Side-chain swaps in an antibody Fv against a TFIIS-type domain

The target is a TFIIS-type domain-containing protein from Lentisphaerota.

Target sequence: MPDKTEAISAEKKRSYLRHGGKCPYCGSESITGESVDIEGTGASQEVSCKECGRSWRDVYRLVNVEEVV

Starting Fv, with heavy chain (HC) and light chain (LC) each numbered sequentially: VH: QVQLVQSGGEVKKPGASVKVSCKASGYIFILADISWVRQAPGQGLEWMGWINPLRGSPKYAQKVQGRVSMTIDTHTSTANMELRSLRSDDTAVYYCAKEKQTILIVSSDYNANVWGQGTTVTVSS VL: DVVMTQSPLSLPVTLGQPASISCRSSQSLLNSAGNSKLSWFQQRPGQSPRRLIYKGSNRDSGVPDRFSGSGSGTDFTLKISRVEAEDVGVYYCMQDFLHPDTFGGGTKVEIK

Computed backbone of the complex, before any changes:
Amino acid sequence: MPDKTEAISAEKKRSYLRHGGKCPYCGSESITGESVDIEGTGASQEVSCKECGRSWRDVYRLVNVEEVV
Amino acid sequence: QVQLVQSGGEVKKPGASVKVSCKASGYIFILADISWVRQAPGQGLEWMGWINPLRGSPKYAQKVQGRVSMTIDTHTSTANMELRSLRSDDTAVYYCAKEKQTILIVSSDYNANVWGQGTTVTVSS
Amino acid sequence: DVVMTQSPLSLPVTLGQPASISCRSSQSLLNSAGNSKLSWFQQRPGQSPRRLIYKGSNRDSGVPDRFSGSGSGTDFTLKISRVEAEDVGVYYCMQDFLHPDTFGGGTKVEIK
Repeated sequence: MPDKTEAISAEKKRSYLRHGGKCPYCGSESITGESVDIEGTGASQEVSCKECGRSWRDVYRLVNVEEVV
Repeated sequence: QVQLVQSGGEVKKPGASVKVSCKASGYIFILADISWVRQAPGQGLEWMGWINPLRGSPKYAQKVQGRVSMTIDTHTSTANMELRSLRSDDTAVYYCAKEKQTILIVSSDYNANVWGQGTTVTVSS
Repeated sequence: DVVMTQSPLSLPVTLGQPASISCRSSQSLLNSAGNSKLSWFQQRPGQSPRRLIYKGSNRDSGVPDRFSGSGSGTDFTLKISRVEAEDVGVYYCMQDFLHPDTFGGGTKVEIK
């Protein structure tokens, strides 16, 4: 059976991207992450809230390269 | 390599306070949480709380709420735990442990779980 | 708080034989990403605890493959396929799904 995934509203996603550090579902600062998964030019990290028990993924992309000086 | 080195053991009387320090090395200190766990003689492990070094926002176990303070000194890469109004049942070995953070990090040792060597606190009248 | 119940409390084992330790939680430890937030720790005599297993079945770096974790939800098992002398100590399960983090009561493994 597929698991039901609770949506994060666009407003809560934008707030999370600007501030970080707080659960996008319940606002708790009691959040923790797991190992980063890297695939191609992207990466993701599973994050869990220890207050409400919900989880989500932070998504990262390679957006630039620079010379080493 | 990741290391947590704790302050030395202490003997205290009931009603006093104790402060245990935990100095970290071998990783970027602000990018991993510090947990505190204690173990009474002959007993199991008991979580006391944790602190996020980046935000400095501790969370405490209910049993010690109001008597404990967990703080961070980023200049010395040191976590401190103070337990006040000591009682005989606070006699234990106190450990600090390095945990994961939610913020993406580059270090290969980021995900390692590492414990300090323990600090024995004896509370006797 | 999530209650963690371990069995047995004491586990005498013959060298080279398998050992199995059980841990049960008072509620599911399965998060919405499908990971069971359960760890196993080893504490050798006189030493600090050492994490062996995280997320139910993942071995930490440097942990011998004779240690394995299984189970999901509320019922978890740590297995040692062939016990060695260095495996003597107390083993704890721990949940990190919800604060406060909680430990099982411990299982003392000793060579008989």

All structures and binding outcomes here are computed predictions, not measurements.

Step 1. HC Thr102 to Gly with LC Asn35 to Lys: keep or toss, binding-wise?

Result: Either, since predicted binding is about the same. Neither this variant nor the starting design settles into a reliable pose, so there are no contacts to compare. The starting design remains the template, the best design so far, on which each step builds.

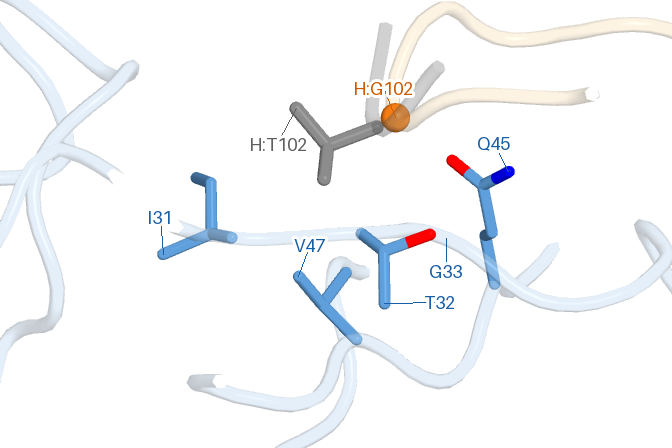
HC Thr102 to Gly near target Gly33 and Gln45, with the old side chain gray, the new residue orange and target residues blue. The close-ups each come from a single predicted structure, whose polar contacts are dashed; some don't hold up in repeat predictions, and the text doesn't count them.

Step 2. If the LC Ser32 to Leu variant were made, would it lose grip on the target?

Result: No, its modelled grip stays about the same. Trading a small hydroxyl for a hydrophobic side chain leaves the docking uncertain, and the template stands.

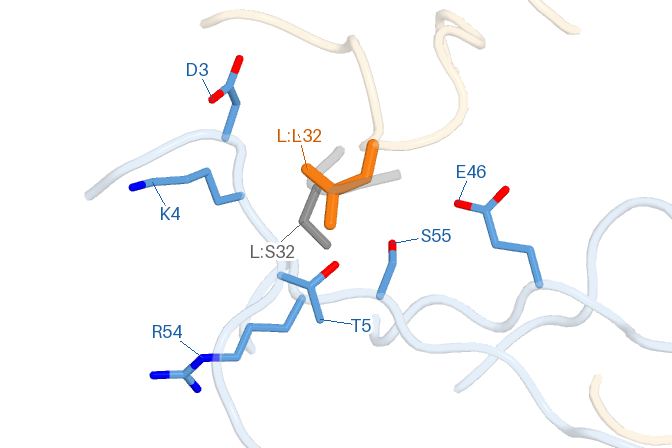
LC Ser32 to Leu, with target Glu46, Arg54 and Ser55.

Step 3. Should we worry that HC Ile103 to Leu with HC Leu104 to Gly might wreck binding?

Result: No, the prediction hardly moves. HC Leu103 only grazes target Gln45, and HC Gly104 brushes target Val36 and Gln45. Such light contact probably adds little, and the swaps are set aside.

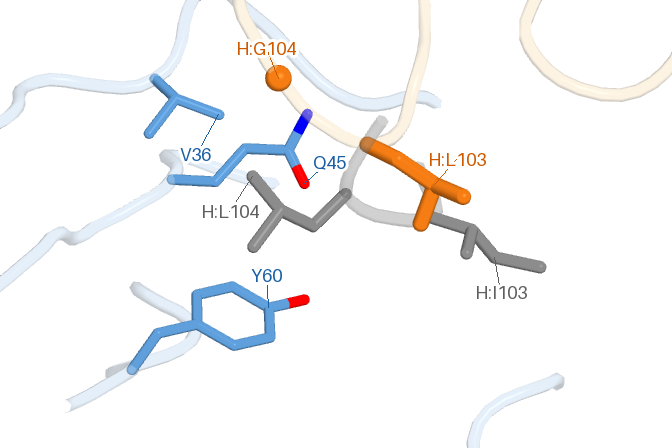
HC Ile103 to Leu and HC Leu104 to Gly, with target Val36, Gln45 and Tyr60.

Step 4. Does HC Ile103 to Val with LC Leu98 to Asp damage the interface?

Result: Yes, predicted binding suffers, so the template stays. Both swaps reduce hydrophobic surface, but without a trustworthy pose, contacts cannot explain the loss.

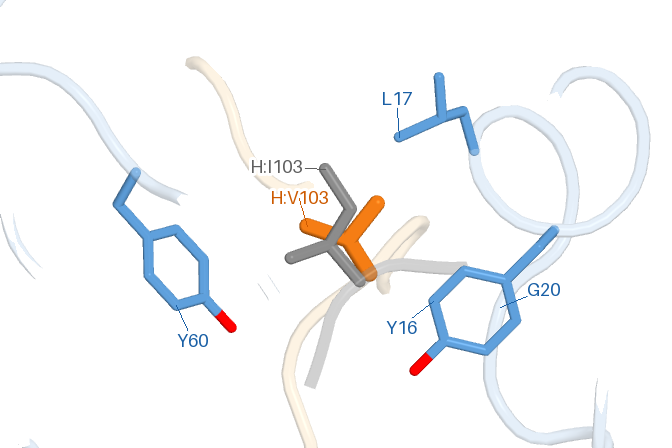
HC Ile103 to Val, with the old binder laid onto the new pose near target Tyr16, Leu17 and Tyr60.

Step 5. Is combining HC Thr102 to Gly, LC Ser32 to Glu and LC Ala33 to Phe an upgrade or a downgrade?

Result: A predicted upgrade, and the new template. A defined pose appears. LC Glu32 lies against target Arg54, forms a salt bridge with it and hydrogen-bonds to the backbone of target Ser55. LC Phe33 spreads over target strand residues Glu46, Ser55, Trp56 and Arg57, while the HC Gly102 backbone hydrogen-bonds to target Gln45. A complementary charge beside a broad ring plausibly suits these strands, though this step cannot apportion credit.

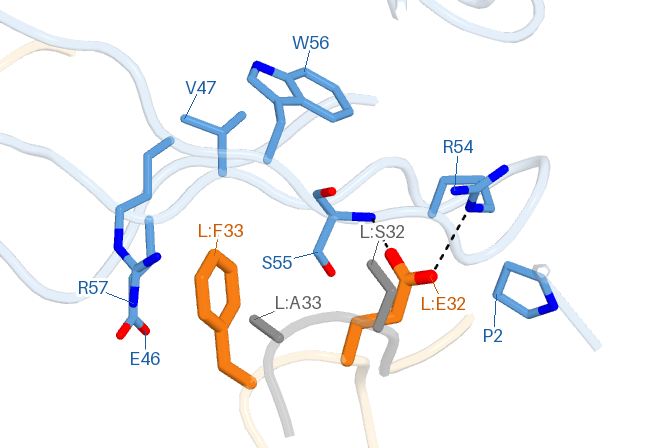
LC Ala33 to Phe and LC Ser32 to Glu, with target Glu46 and Arg54 through Arg57.

Step 6. True or false: HC Leu104 to Gly with HC Ser108 to Glu changes binding very little.

Result: False; computed binding improves, and both swaps join the template. HC Leu104 only skims target Gln45 and Tyr60, whereas glycine makes a backbone hydrogen bond to that glutamine, and HC Ile105 now rests on target Val36. Shedding the side chain may let the loop approach more closely. HC position 108 has no lasting contact before or after, but a contribution from it cannot be excluded.

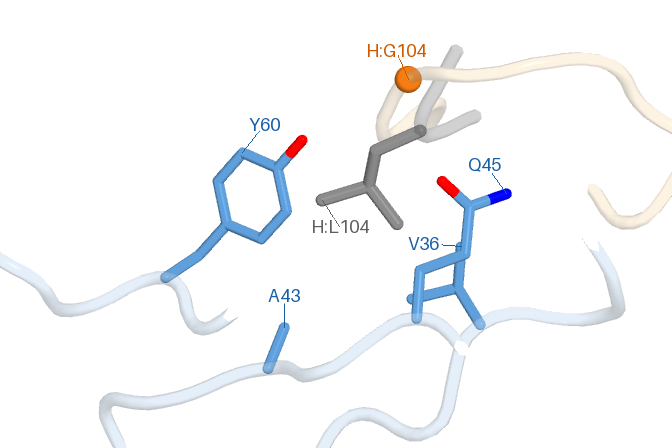
HC Leu104 to Gly, with target Val36, Gln45 and Tyr60.

Step 7. HC Gln101 to Gly with HC Ile103 to Val: keep or toss?

Result: Either. Predicted binding is essentially unaffected, and the template stays. The faint contacts of HC position 101 shrink to target Gly33 alone. HC Val103 holds target Ile31 and Thr32 but misses Val47, which the longer isoleucine reaches. HC Ile105 trades packing against target Val36 and Tyr60 for a backbone hydrogen bond to target Gln45, and HC Val106 takes over at target Val36. Gains and losses may cancel.

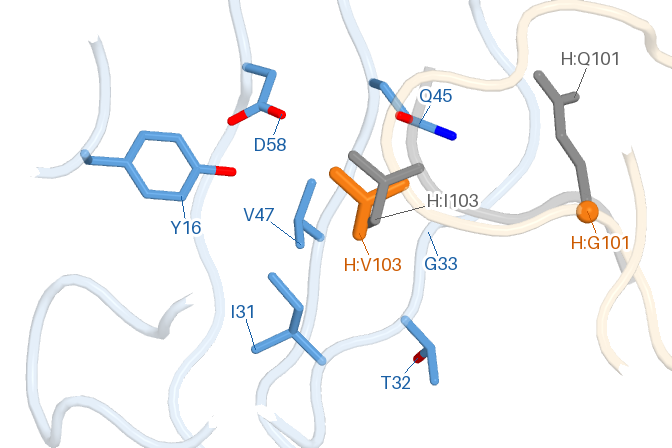
HC Ile103 to Val and HC Gln101 to Gly, with target Ile31, Thr32, Gly33 and Val47.

Step 8. Would a variant with HC Leu31 to Asn and HC Lys100 to Pro lose grip on the target?

Result: No, its grip is expected to tighten, and it becomes the template. Direct contacts do not explain why: HC Lys100 merely brushes target Thr32 through Glu34, and HC Leu31, Asn31 and Pro100 make no consistent contact. Nearby, HC Ile105 leaves target Val36 and Tyr60 as HC Val106 settles onto that valine. Proline restricts the backbone and may help shape the loop, but its effect is not isolated.

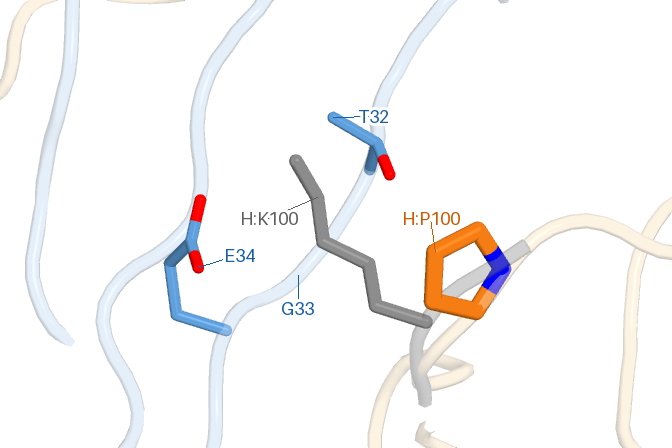
HC Lys100 to Pro, with target Thr32, Gly33 and Glu34.

Step 9. Should we worry about binding after HC Arg55 to Lys, LC Phe33 to Tyr and LC His99 to Met?

Result: Yes, binding is predicted to worsen greatly, and the template is retained. HC Arg55 contacts target Gly21 and hydrogen-bonds to the target Glu29 backbone; lysine bonds to the target His19 backbone instead. LC Tyr33 gains a hydrogen bond to the target Trp56 backbone but stops packing against that residue and Arg57. LC Met99 keeps a backbone pairing with target Lys50, yet lacks histidine's hydrogen bonds to target Ser30 and Lys50.

The salt bridge from HC Lys59 to target Glu51 also disappears, and gains such as a hydrogen bond from LC Lys55 to target Ser35 apparently fail to compensate. Any of the swaps could be responsible.

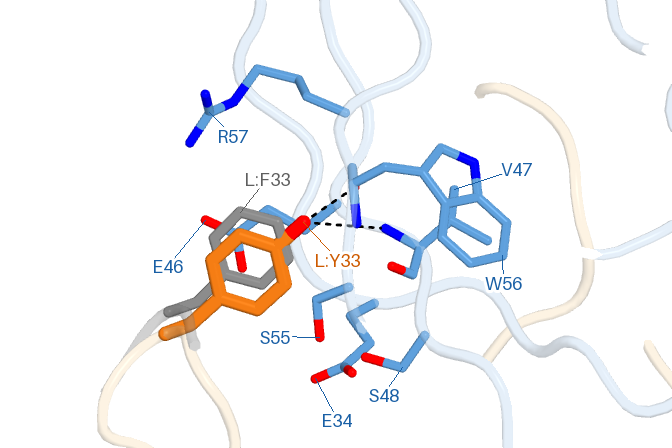
LC Phe33 to Tyr, with target Glu46, Ser55, Trp56 and Arg57.

Step 10. Is the variant with HC Gln101 to Gly, HC Ile103 to Val and HC Val106 to Tyr an upgrade or a downgrade?

Result: Neither; the prediction is a sideways move, leaving the template unchanged. HC Gly101 exchanges packing against target Gly33 and Glu34 for a backbone pairing with target Gly33. HC Val103 and Tyr106 keep their predecessors' partners, and HC Tyr110 meets target Ser35. The larger ring at HC position 106 finds nothing beyond target Val36.

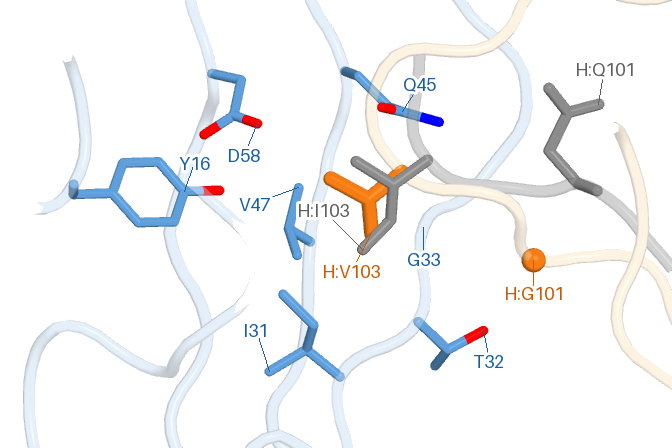
HC Ile103 to Val and HC Gln101 to Gly, with target Ile31, Gly33 and Val47.

Step 11. Do HC Gly102 to Leu, HC Gly104 to Tyr and LC His99 to Tyr together damage the interface?

Result: Yes, modelled binding suffers, and none is kept. Both HC positions lose their backbone hydrogen bonds to target Gln45, and HC Ile103 and Val106 slip off target Thr32 and Val36, respectively. Bulk may push the loop away. LC Tyr99, like methionine earlier, keeps the backbone pairing with target Lys50 but loses histidine's other hydrogen bonds, while LC Leu98 leaves that lysine. Either chain could account for the decline.

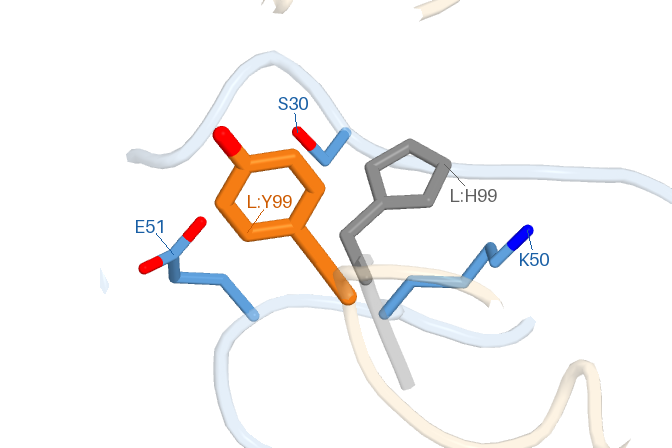
LC His99 to Tyr, with target Ser30, Lys50 and Glu51.

Step 12. True or false: HC Val106 to Ile with LC Phe33 to Lys changes binding very little.

Result: False; predicted binding deteriorates, so the template stands. HC Ile106 still sits on target Val36, and HC Gln101 gains a hydrogen bond to the target Glu34 backbone. LC Lys33, however, retains only target Glu46, giving up Ser55, Trp56 and Arg57. Losing the ring is the likelier cause, since a flexible, charged chain is a poor substitute for a flat face.

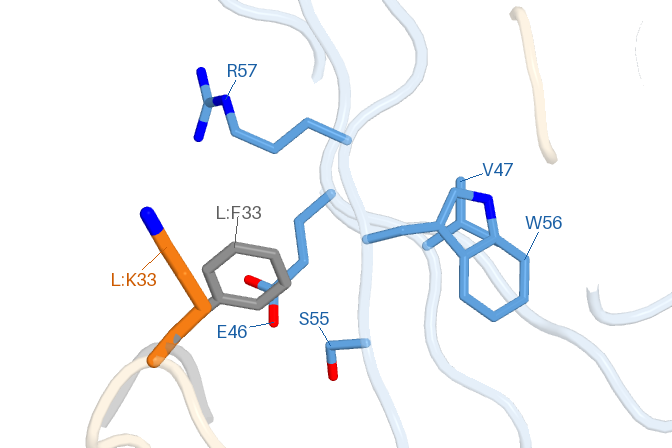
LC Phe33 to Lys, with target Glu46, Ser55, Trp56 and Arg57.

Step 13. HC Gly102 to Thr: keep or toss, binding-wise?

Result: Either. Computed binding barely changes, and the template keeps glycine. The hydrogen bond to target Gln45 comes from the backbone, so threonine makes it too. This reversal suggests that the LC swaps drive the gain in step 5, although the surrounding loop has since changed.

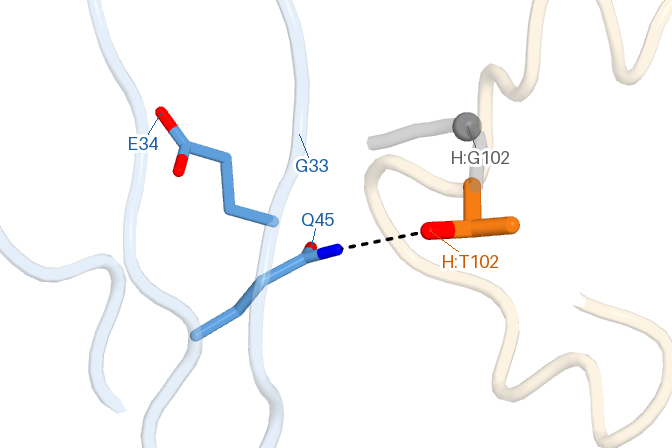
HC Gly102 to Thr, with target Gly33, Glu34 and Gln45.

Step 14. If the HC Asn111 to Leu variant were made, would it lose grip?

Result: No, its predicted grip stays level, and the template is unchanged. Asparagine just grazes target Ser35, while leucine makes no stable contact and LC Lys55 picks up a hydrogen bond to that serine. Little seems to depend on HC position 111 in this template.

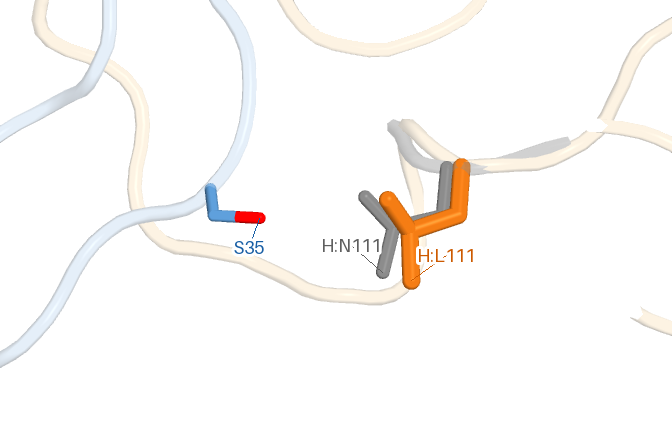
HC Asn111 to Leu, with target Ser35.

Step 15. Should we worry that HC Gln101 to Gly might wreck binding?

Result: No, it is predicted to enhance binding, and the swap is kept. Glutamine lies against target Gly33 and Glu34, whereas glycine pairs backbone to backbone with target Gly33. HC Tyr110 now leans on target Glu34 and hydrogen-bonds to the backbone there and at target Gly33, perhaps using the vacated room. Steps 7 and 10 include this swap without benefit; both also carry HC Ile103 to Val, which may offset it.

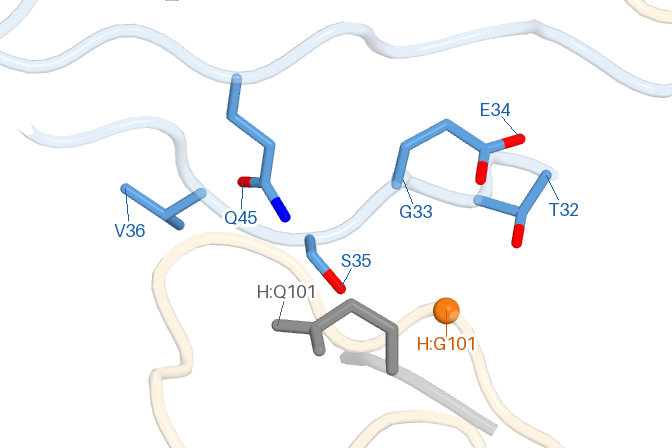
HC Gln101 to Gly, with target Gly33, Glu34, Ser35 and Gln45.

The step 15 design is the best overall, with a confidently modelled interface and far better predicted binding than the start. Its HC carries Leu31 to Asn, Lys100 to Pro, Gln101 to Gly, Thr102 to Gly, Leu104 to Gly and Ser108 to Glu. Its LC carries Ser32 to Glu and Ala33 to Phe.

Final sequence: VH: QVQLVQSGGEVKKPGASVKVSCKASGYIFINADISWVRQAPGQGLEWMGWINPLRGSPKYAQKVQGRVSMTIDTHTSTANMELRSLRSDDTAVYYCAKEPGGIGIVSEDYNANVWGQGTTVTVSS VL: DVVMTQSPLSLPVTLGQPASISCRSSQSLLNEFGNSKLSWFQQRPGQSPRRLIYKGSNRDSGVPDRFSGSGSGTDFTLKISRVEAEDVGVYYCMQDFLHPDTFGGGTKVEIK

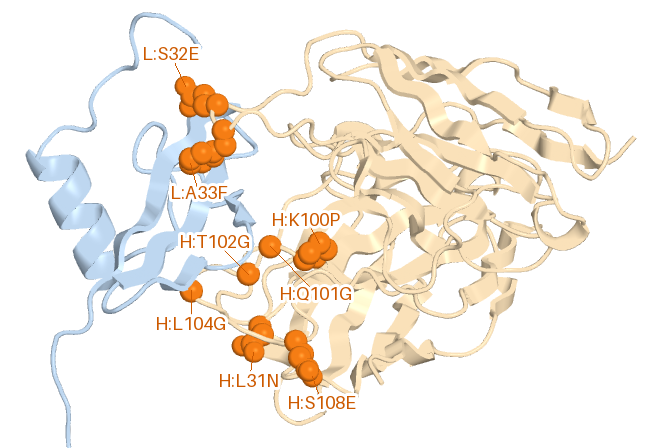
The final complex, with the target pale blue, the binder pale orange and side chains that differ from the start as orange spheres.

What does this target want from a binder? The predictions favor a third HC binding loop that brings its backbone close to target Gly33 and Gln45, with glycine at HC positions 101 and 104 and glycine or threonine at 102. Hydrophobic side chains flank these bonds: HC Ile103 covers target Ile31, Thr32 and Val47, and HC Val106 meets target Val36. HC Tyr110 adds packing and hydrogen bonds around target Glu34.

On the LC, they favor an acid at 32 for target Arg54, phenylalanine at 33 across the strands, and a hydrogen-bonding histidine at 99 for target Ser30 and Lys50. Complementary charges, never swapped here, complete the modelled interface: LC Lys37 and Lys55 with target Glu34, LC Asp101 with target Lys50, and HC Lys59 with target Glu51. The predictions argue against bulky residues at HC positions 102 and 104 and against replacing LC Phe33 or His99, though these warnings all come from swaps made in combination.